Substitutions in a minibinder against a Rubritalea ACP phosphodiesterase

Target, ACP phosphodiesterase from Rubritalea (possibly a single domain of the protein): MNYLAHIALAHPSPASQMGNFLGDFAKGTREALRAEWPDELVDGLMMHRAIDSFTDSHPSFIASKQLIDPSRRRLGGIAIDIFYDHFLSQHWSRFHHEPRQSFIGEFYQTLEAHPQWWVGGFGNVYQMLRDEDWLSCYLQKDGIQLTLNRISRRNRSWISPVANCYDDFLRHYAQFEEHFLALYPDLQQHAATLSNDTGH

Starting design, an 87-residue minibinder: SFDEIFDRLMEVQTIILKSIREAMEEIDKIIEEIERMSGGERSERIKKLLRRIGKVLTKLEDIVEELFDDLYEIVYEEEQEEKKKQQ

In silico complex, binder last:
């Protein structure tokens, strides 16, 4: 899953949302991270990893990767994470009660109120994320194209074909949507079980 | 073909990173179990060494990611040259 889904699946607390949002910027064990960061933030970082692990093994996600053209299928995981934030945005009210724009606006306020929690290299990314409004842009197909093009330009050359996954997105739009709608309820249920896992 | 080599190299990286991450998760579980036990001098020494192993695994994960990223760039260049010859 990409940025929006991780925030949406988090517990409704600033630290959980921040940890889930920042998970890709965090390195090391839970124990090492707990020495540096608050416990609830670290729980969010670990929840992000668990959500990604569950997603990567899900039959619908695997089926989505097969829809990517073979010449760029190795980049499919990057692309499909973005496609799924589009379908989350399109189907938001089906899964979440708070209006999408209010939810995003409240999270930006949380993010900006807690710069002391900006894990790893996130500080280097923040200004671009905010100026380009990354969380809101997933709603429109054009926003997906812009996102793929950004990834293509800002990374090593071997990643550049990810921009062409936009052709796969348009070609198989209904199938990607079907896969997301099958996956996301399972992911919500899995995320709920993570919150119930209190140690003995 | 270099296209096939690229995919095989990505599988090698996946195996390595998965093993590192599983080891780090198990280290966390062992430390948590020791913390639930009555503490002692040997228990603290065990936790200290486990934390050091976790730090080594974290550095190794970074090195693996960096080396494979460099490797993919080179293999990608060979793959592109191979495609030009087939055109």
């Amino acid at each position: 899953m990409n940025y929006l889904a991780h925030i949406a699946l988090a517990h409704p607390s600033p630290a959980s949302q921040m940890g889930n949002f920042l998970g890709d910027f965090a390195k090391g064990t839970r124990e090492a991270l707990r020495a540096e960061w608050p416990d609830e933030l670290v729980d969010g970082l670990m929840m992000h990893r668990a959500i990604d692990s569950f997603t990567d093994s899900h039959p619908s996600f695997i089926a989505s990767k097969q829809l990517i053209d073979p010449s760029r299928r190795r980049l499919g995981g990057i692309a499909i994470d973005i496609f799924y934030d589009h379908f989350l945005s399109q189907h938001w009210s089906r899964f979440h009660h708070e209006p999408r724009q209010s939810f995003i606006g409240e999270f930006y306020q949380t993010l900006e109120a807690h710069p002391q929690w900006w894990v790893g290299g996130f500080g280097n990314v923040y200004q671009m994320l905010r100026d380009e409004d990354w969380l809101s842009c997933y709603l429109q197909k054009d926003g997906i194209q812009l996102t793929l093009n950004r990834i293509s330009r800002r990374n090593r050359s071997w990643i550049s074909p990810v921009a062409n996954c936009y052709d796969d997105f348009l070609r198989h739009y209904a199938q990607f949507e079907e896969h997301f709608l099958a996956l996301y309820p399972d992911l919500q249920q899995h995320a709920a079980t993570l919150s119930n896992d209190t140690g003995h | 073909s270099f296209d096939e080599i690229f995919d095989r190299l990505m599988e090698v990286q996946t195996i390595i990173l998965k093993s590192i991450r599983e080891a780090m998760e198990e280290i966390d579980k062992i430390i948590e179990e020791i913390e639930r036990m009555s503490g002692g001098e040997r228990s603290e020494r065990i936790k200290k060494l486990l934390r050091r192993i976790g730090k080594v695994l974290t550095k190794l994960e970074d090195i693996v990611e960096e080396l494979f990223d460099d490797l993919y760039e080179i293999v990608y260049e060979e793959e592109q040259e191979e495609k030009k010859k087939q055109q």

All structures and binding outcomes described here are computed predictions, and none comes from an assay.

Step 1. With D28I/E73K, predicted binding is greatly reduced, and the starting design remains the working design. Asp28, in binder helix 1, normally lies against target Thr29 and Arg30 and hydrogen-bonds to the backbone of Arg30 and Glu31. Glu73, in binder helix 2, hydrogen-bonds to the backbone of target Ser157 and Trp158. Each carboxylate appears to cap the start of a target helix, where backbone NH groups need acceptors, and neither isoleucine nor lysine offers an acceptor side chain. The variant cannot be placed reliably on the target, so its contacts are unknown.

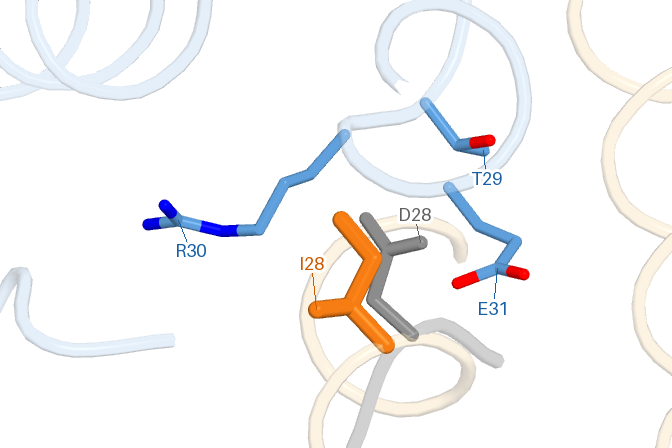
D28I is shown with target Thr29, Arg30 and Glu31; in the close-ups, old side chains are gray, new ones orange and target residues blue. The close-ups each come from a single predicted structure, whose polar contacts are dashed; only those that persist from model to model count as bonds in the text.

Step 2. The modelled interaction gets weaker with D69E/E73S, both in helix 2, and the pair is dropped. Binder Glu69 keeps the hydrogen bond that Asp69 makes to target Trp158, but trades the salt bridge with Arg156 for a backbone hydrogen bond. Binder Ser73 hydrogen-bonds to Arg156 and loses the bonds to Ser157 and Trp158, probably because it is too short to reach them. Either loss could account for the result.

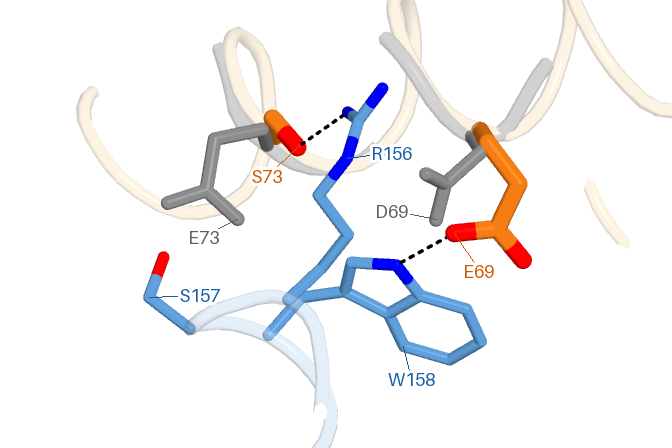
E73S and D69E are shown with target Arg156, Ser157 and Trp158.

Step 3. D28Y/R51Y reduces predicted binding sharply and is not kept. Binder Tyr28 rests against target Glu31 without the backbone hydrogen bonds of the aspartate. In binder helix 2, Tyr51 replaces the salt bridge from Arg51 to Glu31 with a neutral hydrogen bond. Farther away, binder Asp7 loses its salt bridge to target Arg74 and Thr58 leaves target Lys27. The added aromatic surface seems a poor exchange for well-placed charged groups.

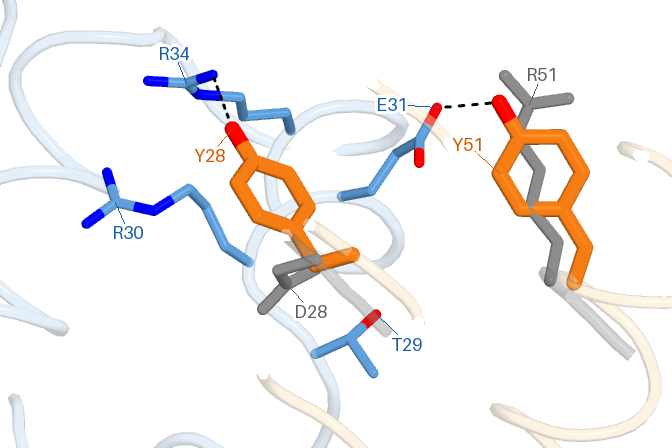
D28Y and R51Y are shown with target Thr29, Arg30, Glu31 and Arg34.

Step 4. After D28Q/G54H, the modelled interaction is much weaker, so the working design stands. Binder Gln28 is polar, yet it only leans on target Glu31 and makes no backbone hydrogen bonds, which suggests that this site needs the length or charge of aspartate. His54, in binder helix 2, grazes target Thr29 and Ala32, adding little to the marginal contact of the glycine. At the other end of the interface, binder Phe6 loses contact with target Trp158, and Asp7 its salt bridge to Arg74.

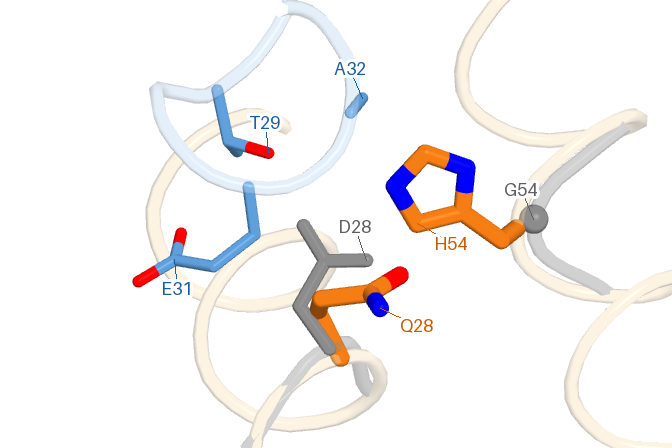
D28Q and G54H are shown with target Thr29, Glu31 and Ala32, the old binder overlaid on the new pose.

Step 5. With F6Y/D70N, predicted binding is improved, and this variant becomes the working design. In binder helix 1, Tyr6 stays against target Arg74 but lacks the Trp158 contact of the phenylalanine. In helix 2, Asn70 hydrogen-bonds to target Arg156 where Asp70 formed a salt bridge. Binder Glu73 now also lies against Trp158, while Asp3 and Asp7 give up their salt bridges to Arg74. Those charge pairs are evidently dispensable here, but the contacts do not clearly explain the gain, and neither substitution can be credited alone.

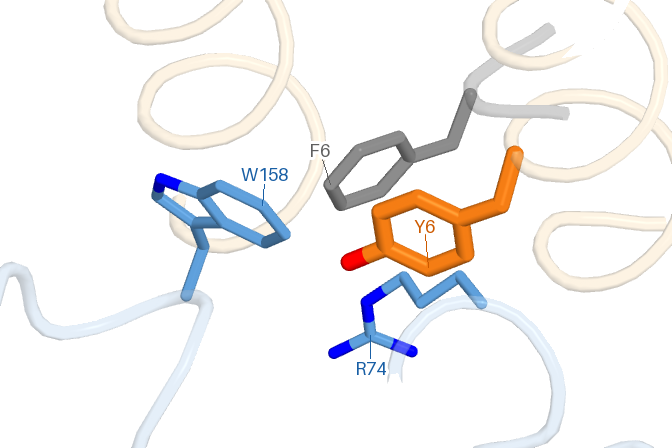
F6Y is shown with target Arg74 and Trp158.

Step 6. R51Y/Y76H weakens the modelled interaction and is set aside. Binder Tyr51 still touches target Glu31 but has no salt bridge to it, and binder Asp28 and Glu32 now sit near that like charge. In helix 2, Tyr76 covers target Ser157, Trp158 and Pro161 and hydrogen-bonds to Ser160, whereas the smaller His76 reaches only Ser157 and Trp158. Lost charge compensation and lost ring coverage are both plausible causes.

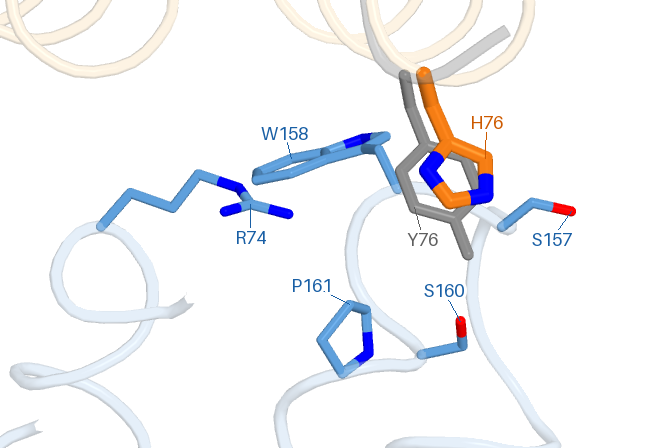
Y76H is shown with target Arg74, Ser157, Trp158, Ser160 and Pro161.

Step 7. D69L/Y76W gives a large reduction in predicted binding and is discarded. Binder Leu69 lies against target Arg156 and Trp158, but cannot form the salt bridge or hydrogen bond of Asp69. Binder Trp76 covers the same residues as the tyrosine and loses the hydrogen bond to target Ser160. Nearby, binder Glu73 no longer rests against Arg156 and Ser157. Although this patch contains a tryptophan and a proline, it appears to need polar partners as well as hydrophobic surface.

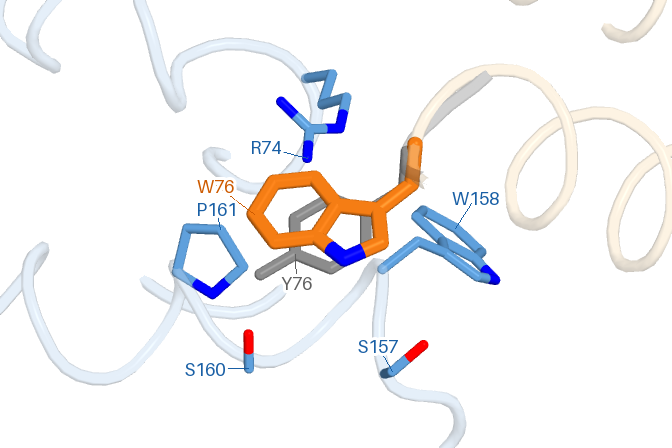
Y76W is shown with target Arg74, Ser157, Trp158, Ser160 and Pro161.

Step 8. The modelled interaction gets stronger with Y72F/E73Q, and both helix 2 substitutions join F6Y/D70N in the working design. Binder Phe72 keeps the tyrosine's contact with target Trp158 and adds one with Arg74. Binder Gln73 retains the hydrogen bonds to Ser157 and to the backbone of Ser157 and Trp158. Glutamine has the reach of glutamate and still carries an acceptor oxygen, so geometry seems to matter more than charge here. Removing a hydroxyl and a charge may make these side chains easier to bury, though their separate effects are unknown.

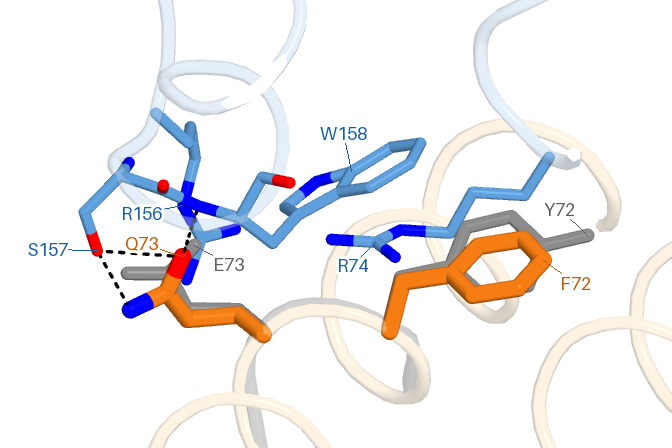
E73Q and Y72F are shown with target Arg74, Arg156, Ser157 and Trp158.

Step 9. With Y6F/D28Y, predicted binding is strongly reduced, and the working design is retained. Binder Phe6, the original residue, contacts target Arg74 as the tyrosine does, and Asp3 regains its salt bridge there. Binder Tyr28 lies against target Arg30 and Glu31 and finds a hydrogen bond to Arg34, but again lacks the backbone bonds of Asp28. As in step 3, binder Thr58 leaves target Lys27. The lost helix cap is the likelier cause, although the reversion at position 6 may contribute.

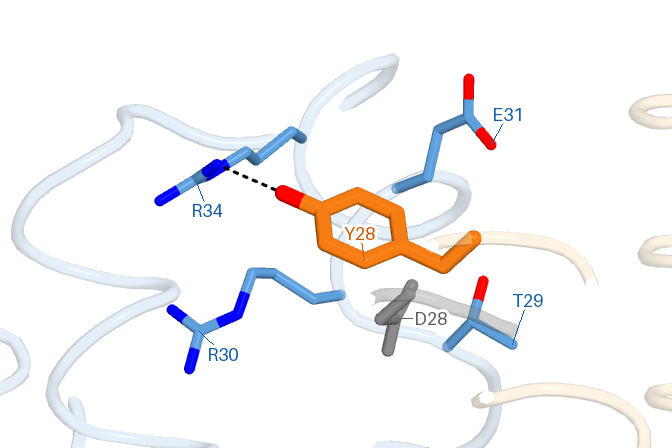
D28Y is shown with target Thr29, Arg30, Glu31 and Arg34.

Step 10. D7Q/T58L makes the modelled interaction much weaker and is not carried forward. Binder Asp7 by now only brushes target Arg73 and Arg74, and Gln7 has no lasting contact. In binder helix 2, Thr58 fits against the target loop at Lys27 and Gly28, while Leu58 touches only Gly28. A larger side chain may sit poorly so close to the target backbone, but these modest changes do not fully explain so large an effect.

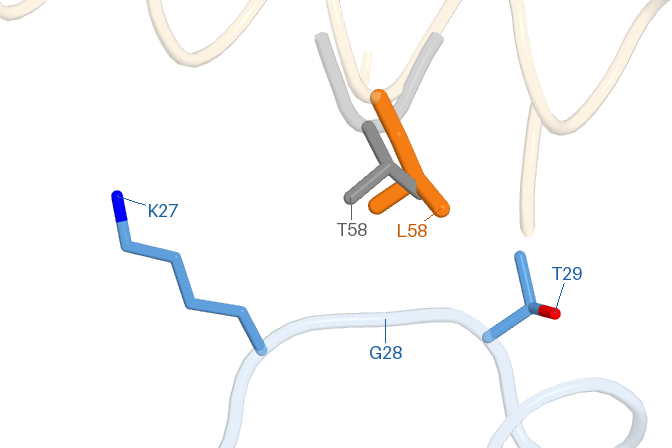
T58L is shown with target Lys27, Gly28 and Thr29.

Step 11. Under D3G/R51M, predicted binding is reduced by a wide margin, and the pair is dropped. Binder Gly3 loses the contact of Asp3 with target Pro70 and Ser71, and glycine may also loosen the start of helix 1. Binder Met51 preserves contact with target Glu31 but not the salt bridge. As in step 6, binder Asp28 and Glu32 end up near Glu31, which suggests that Arg51 offsets a cluster of negative charge. A new salt bridge from binder Glu35 to target Arg34 does not make up the difference.

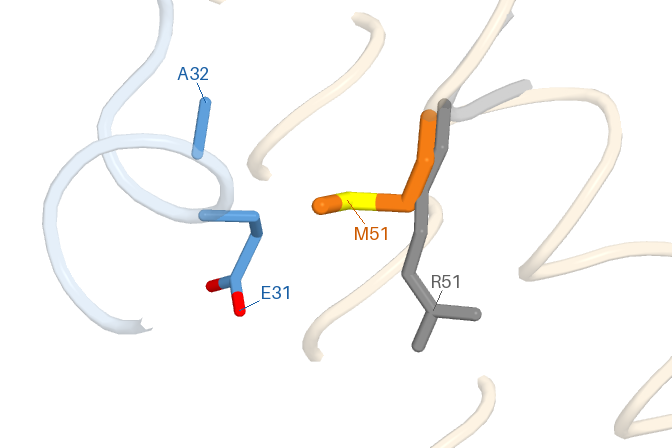
R51M is shown with target Glu31 and Ala32.

Step 12. Y6W/Q73A leaves the modelled interaction far weaker, and the working design stays as it is. Binder Trp6 reaches both target Arg74 and Trp158, but Ala73 has only slight contact with Arg156 and Trp158 and none of the hydrogen bonds of the glutamine. Binder Asp3 also leaves target Pro70 and Ser71, and Glu65 loses its salt bridge to target Lys27. The missing acceptor at position 73 is a likely cause, though the bulkier ring could also disturb the fit.

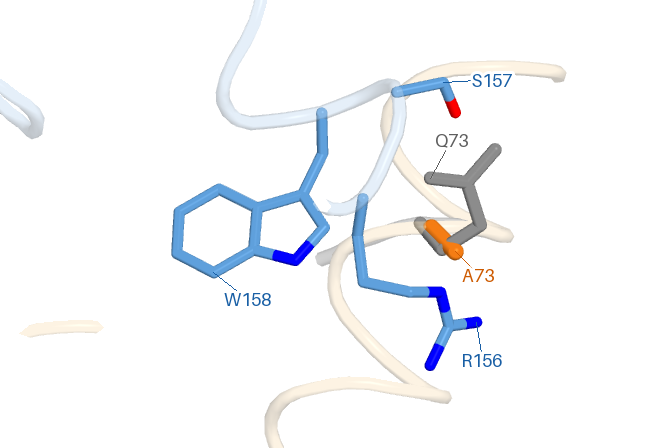
Q73A is shown with target Arg156, Ser157 and Trp158.

Step 13. For Y6F/Q73R, predicted binding is greatly reduced, and neither substitution is kept. Binder Phe6 contacts target Arg74 and Trp158, and binder Asp3, Asp7 and Glu79 all form salt bridges with Arg74. Binder Arg73, however, only skims target Ser157 and Trp158, and Asp69 loses its backbone hydrogen bond to Trp158. A positively charged donor is presumably ill suited to a site lined by backbone NH groups and target Arg156. The extra charge pairs at Arg74 do not compensate.

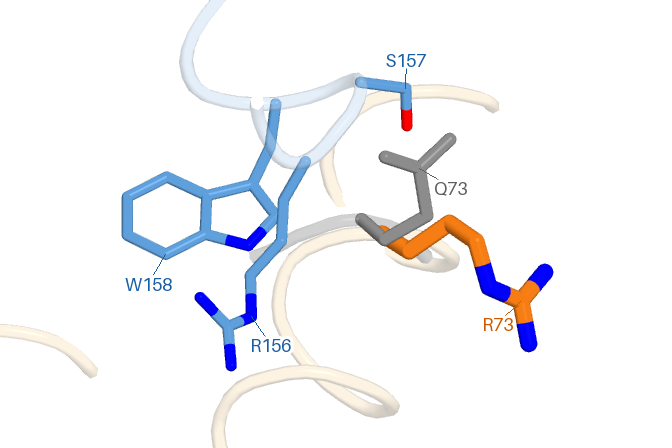
Q73R is shown with target Arg156, Ser157 and Trp158.

Step 14. With E61Q/I74A, predicted binding is essentially unchanged, and the working design is not replaced. Both positions are in binder helix 2, and neither holds a persistent contact with the target before or after substitution. This probably explains why the loss of a charge and of a hydrophobic side chain is tolerated.

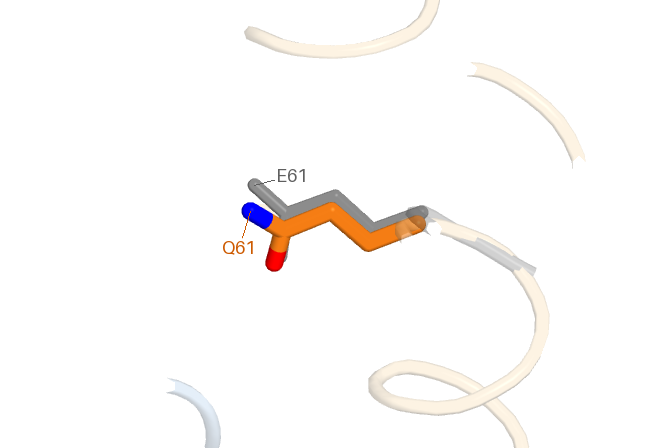
E61Q is shown, with no target residue near enough to be drawn.

Step 15. K59A/E61Q leaves the modelled interaction about the same and is not adopted. Neither of these helix 2 positions engages the target consistently, with the old side chain or the new. Elsewhere, binder Arg21 comes against target Arg49, a like-charge contact with no evident net effect.

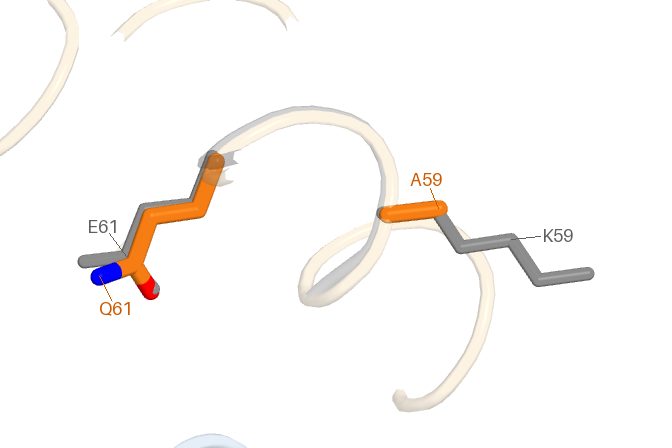
E61Q and K59A are shown, with no target residue within drawing range.

The best design overall is the one from step 8, carrying F6Y/D70N/Y72F/E73Q. Its predicted binding is improved over the starting design, and its interface is modelled with confidence.

Final design: SFDEIYDRLMEVQTIILKSIREAMEEIDKIIEEIERMSGGERSERIKKLLRRIGKVLTKLEDIVEELFDNLFQIVYEEEQEEKKKQQ

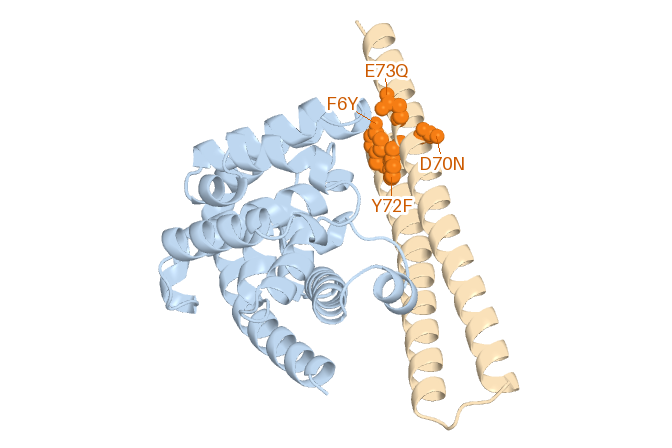
The whole final complex is shown with the target pale blue, the binder pale orange and side chains that differ from the start as orange spheres.

The predictions favor a binder that presents hydrogen-bond acceptors to two stretches of target backbone: aspartate at binder position 28 for Arg30 and Glu31, and glutamine or glutamate at 73 for Ser157 and Trp158. Around the first site, they favor binder Arg51 opposite target Glu31, a compact Thr58 against Lys27 and Gly28, and acidic residues at 62 and 65 for Lys27, although 62 and 65 are never varied. Around the second, they favor binder Asp69 linking target Arg156 and Trp158, Asn70 beside Arg156, and the rings of Tyr6, Phe72 and Tyr76 over Arg74, Trp158 and Pro161.

Because substitutions come in pairs, each single-position preference is an inference. The predictions argue against replacing Asp28 or Asp69, placing a short or basic side chain at 73, removing the charge at 51, enlarging 58 or exchanging Tyr76 for histidine or tryptophan. Additional salt bridges to target Arg74 bring no evident benefit, and binder positions 59, 61 and 74 tolerate the substitutions tried without a predicted gain.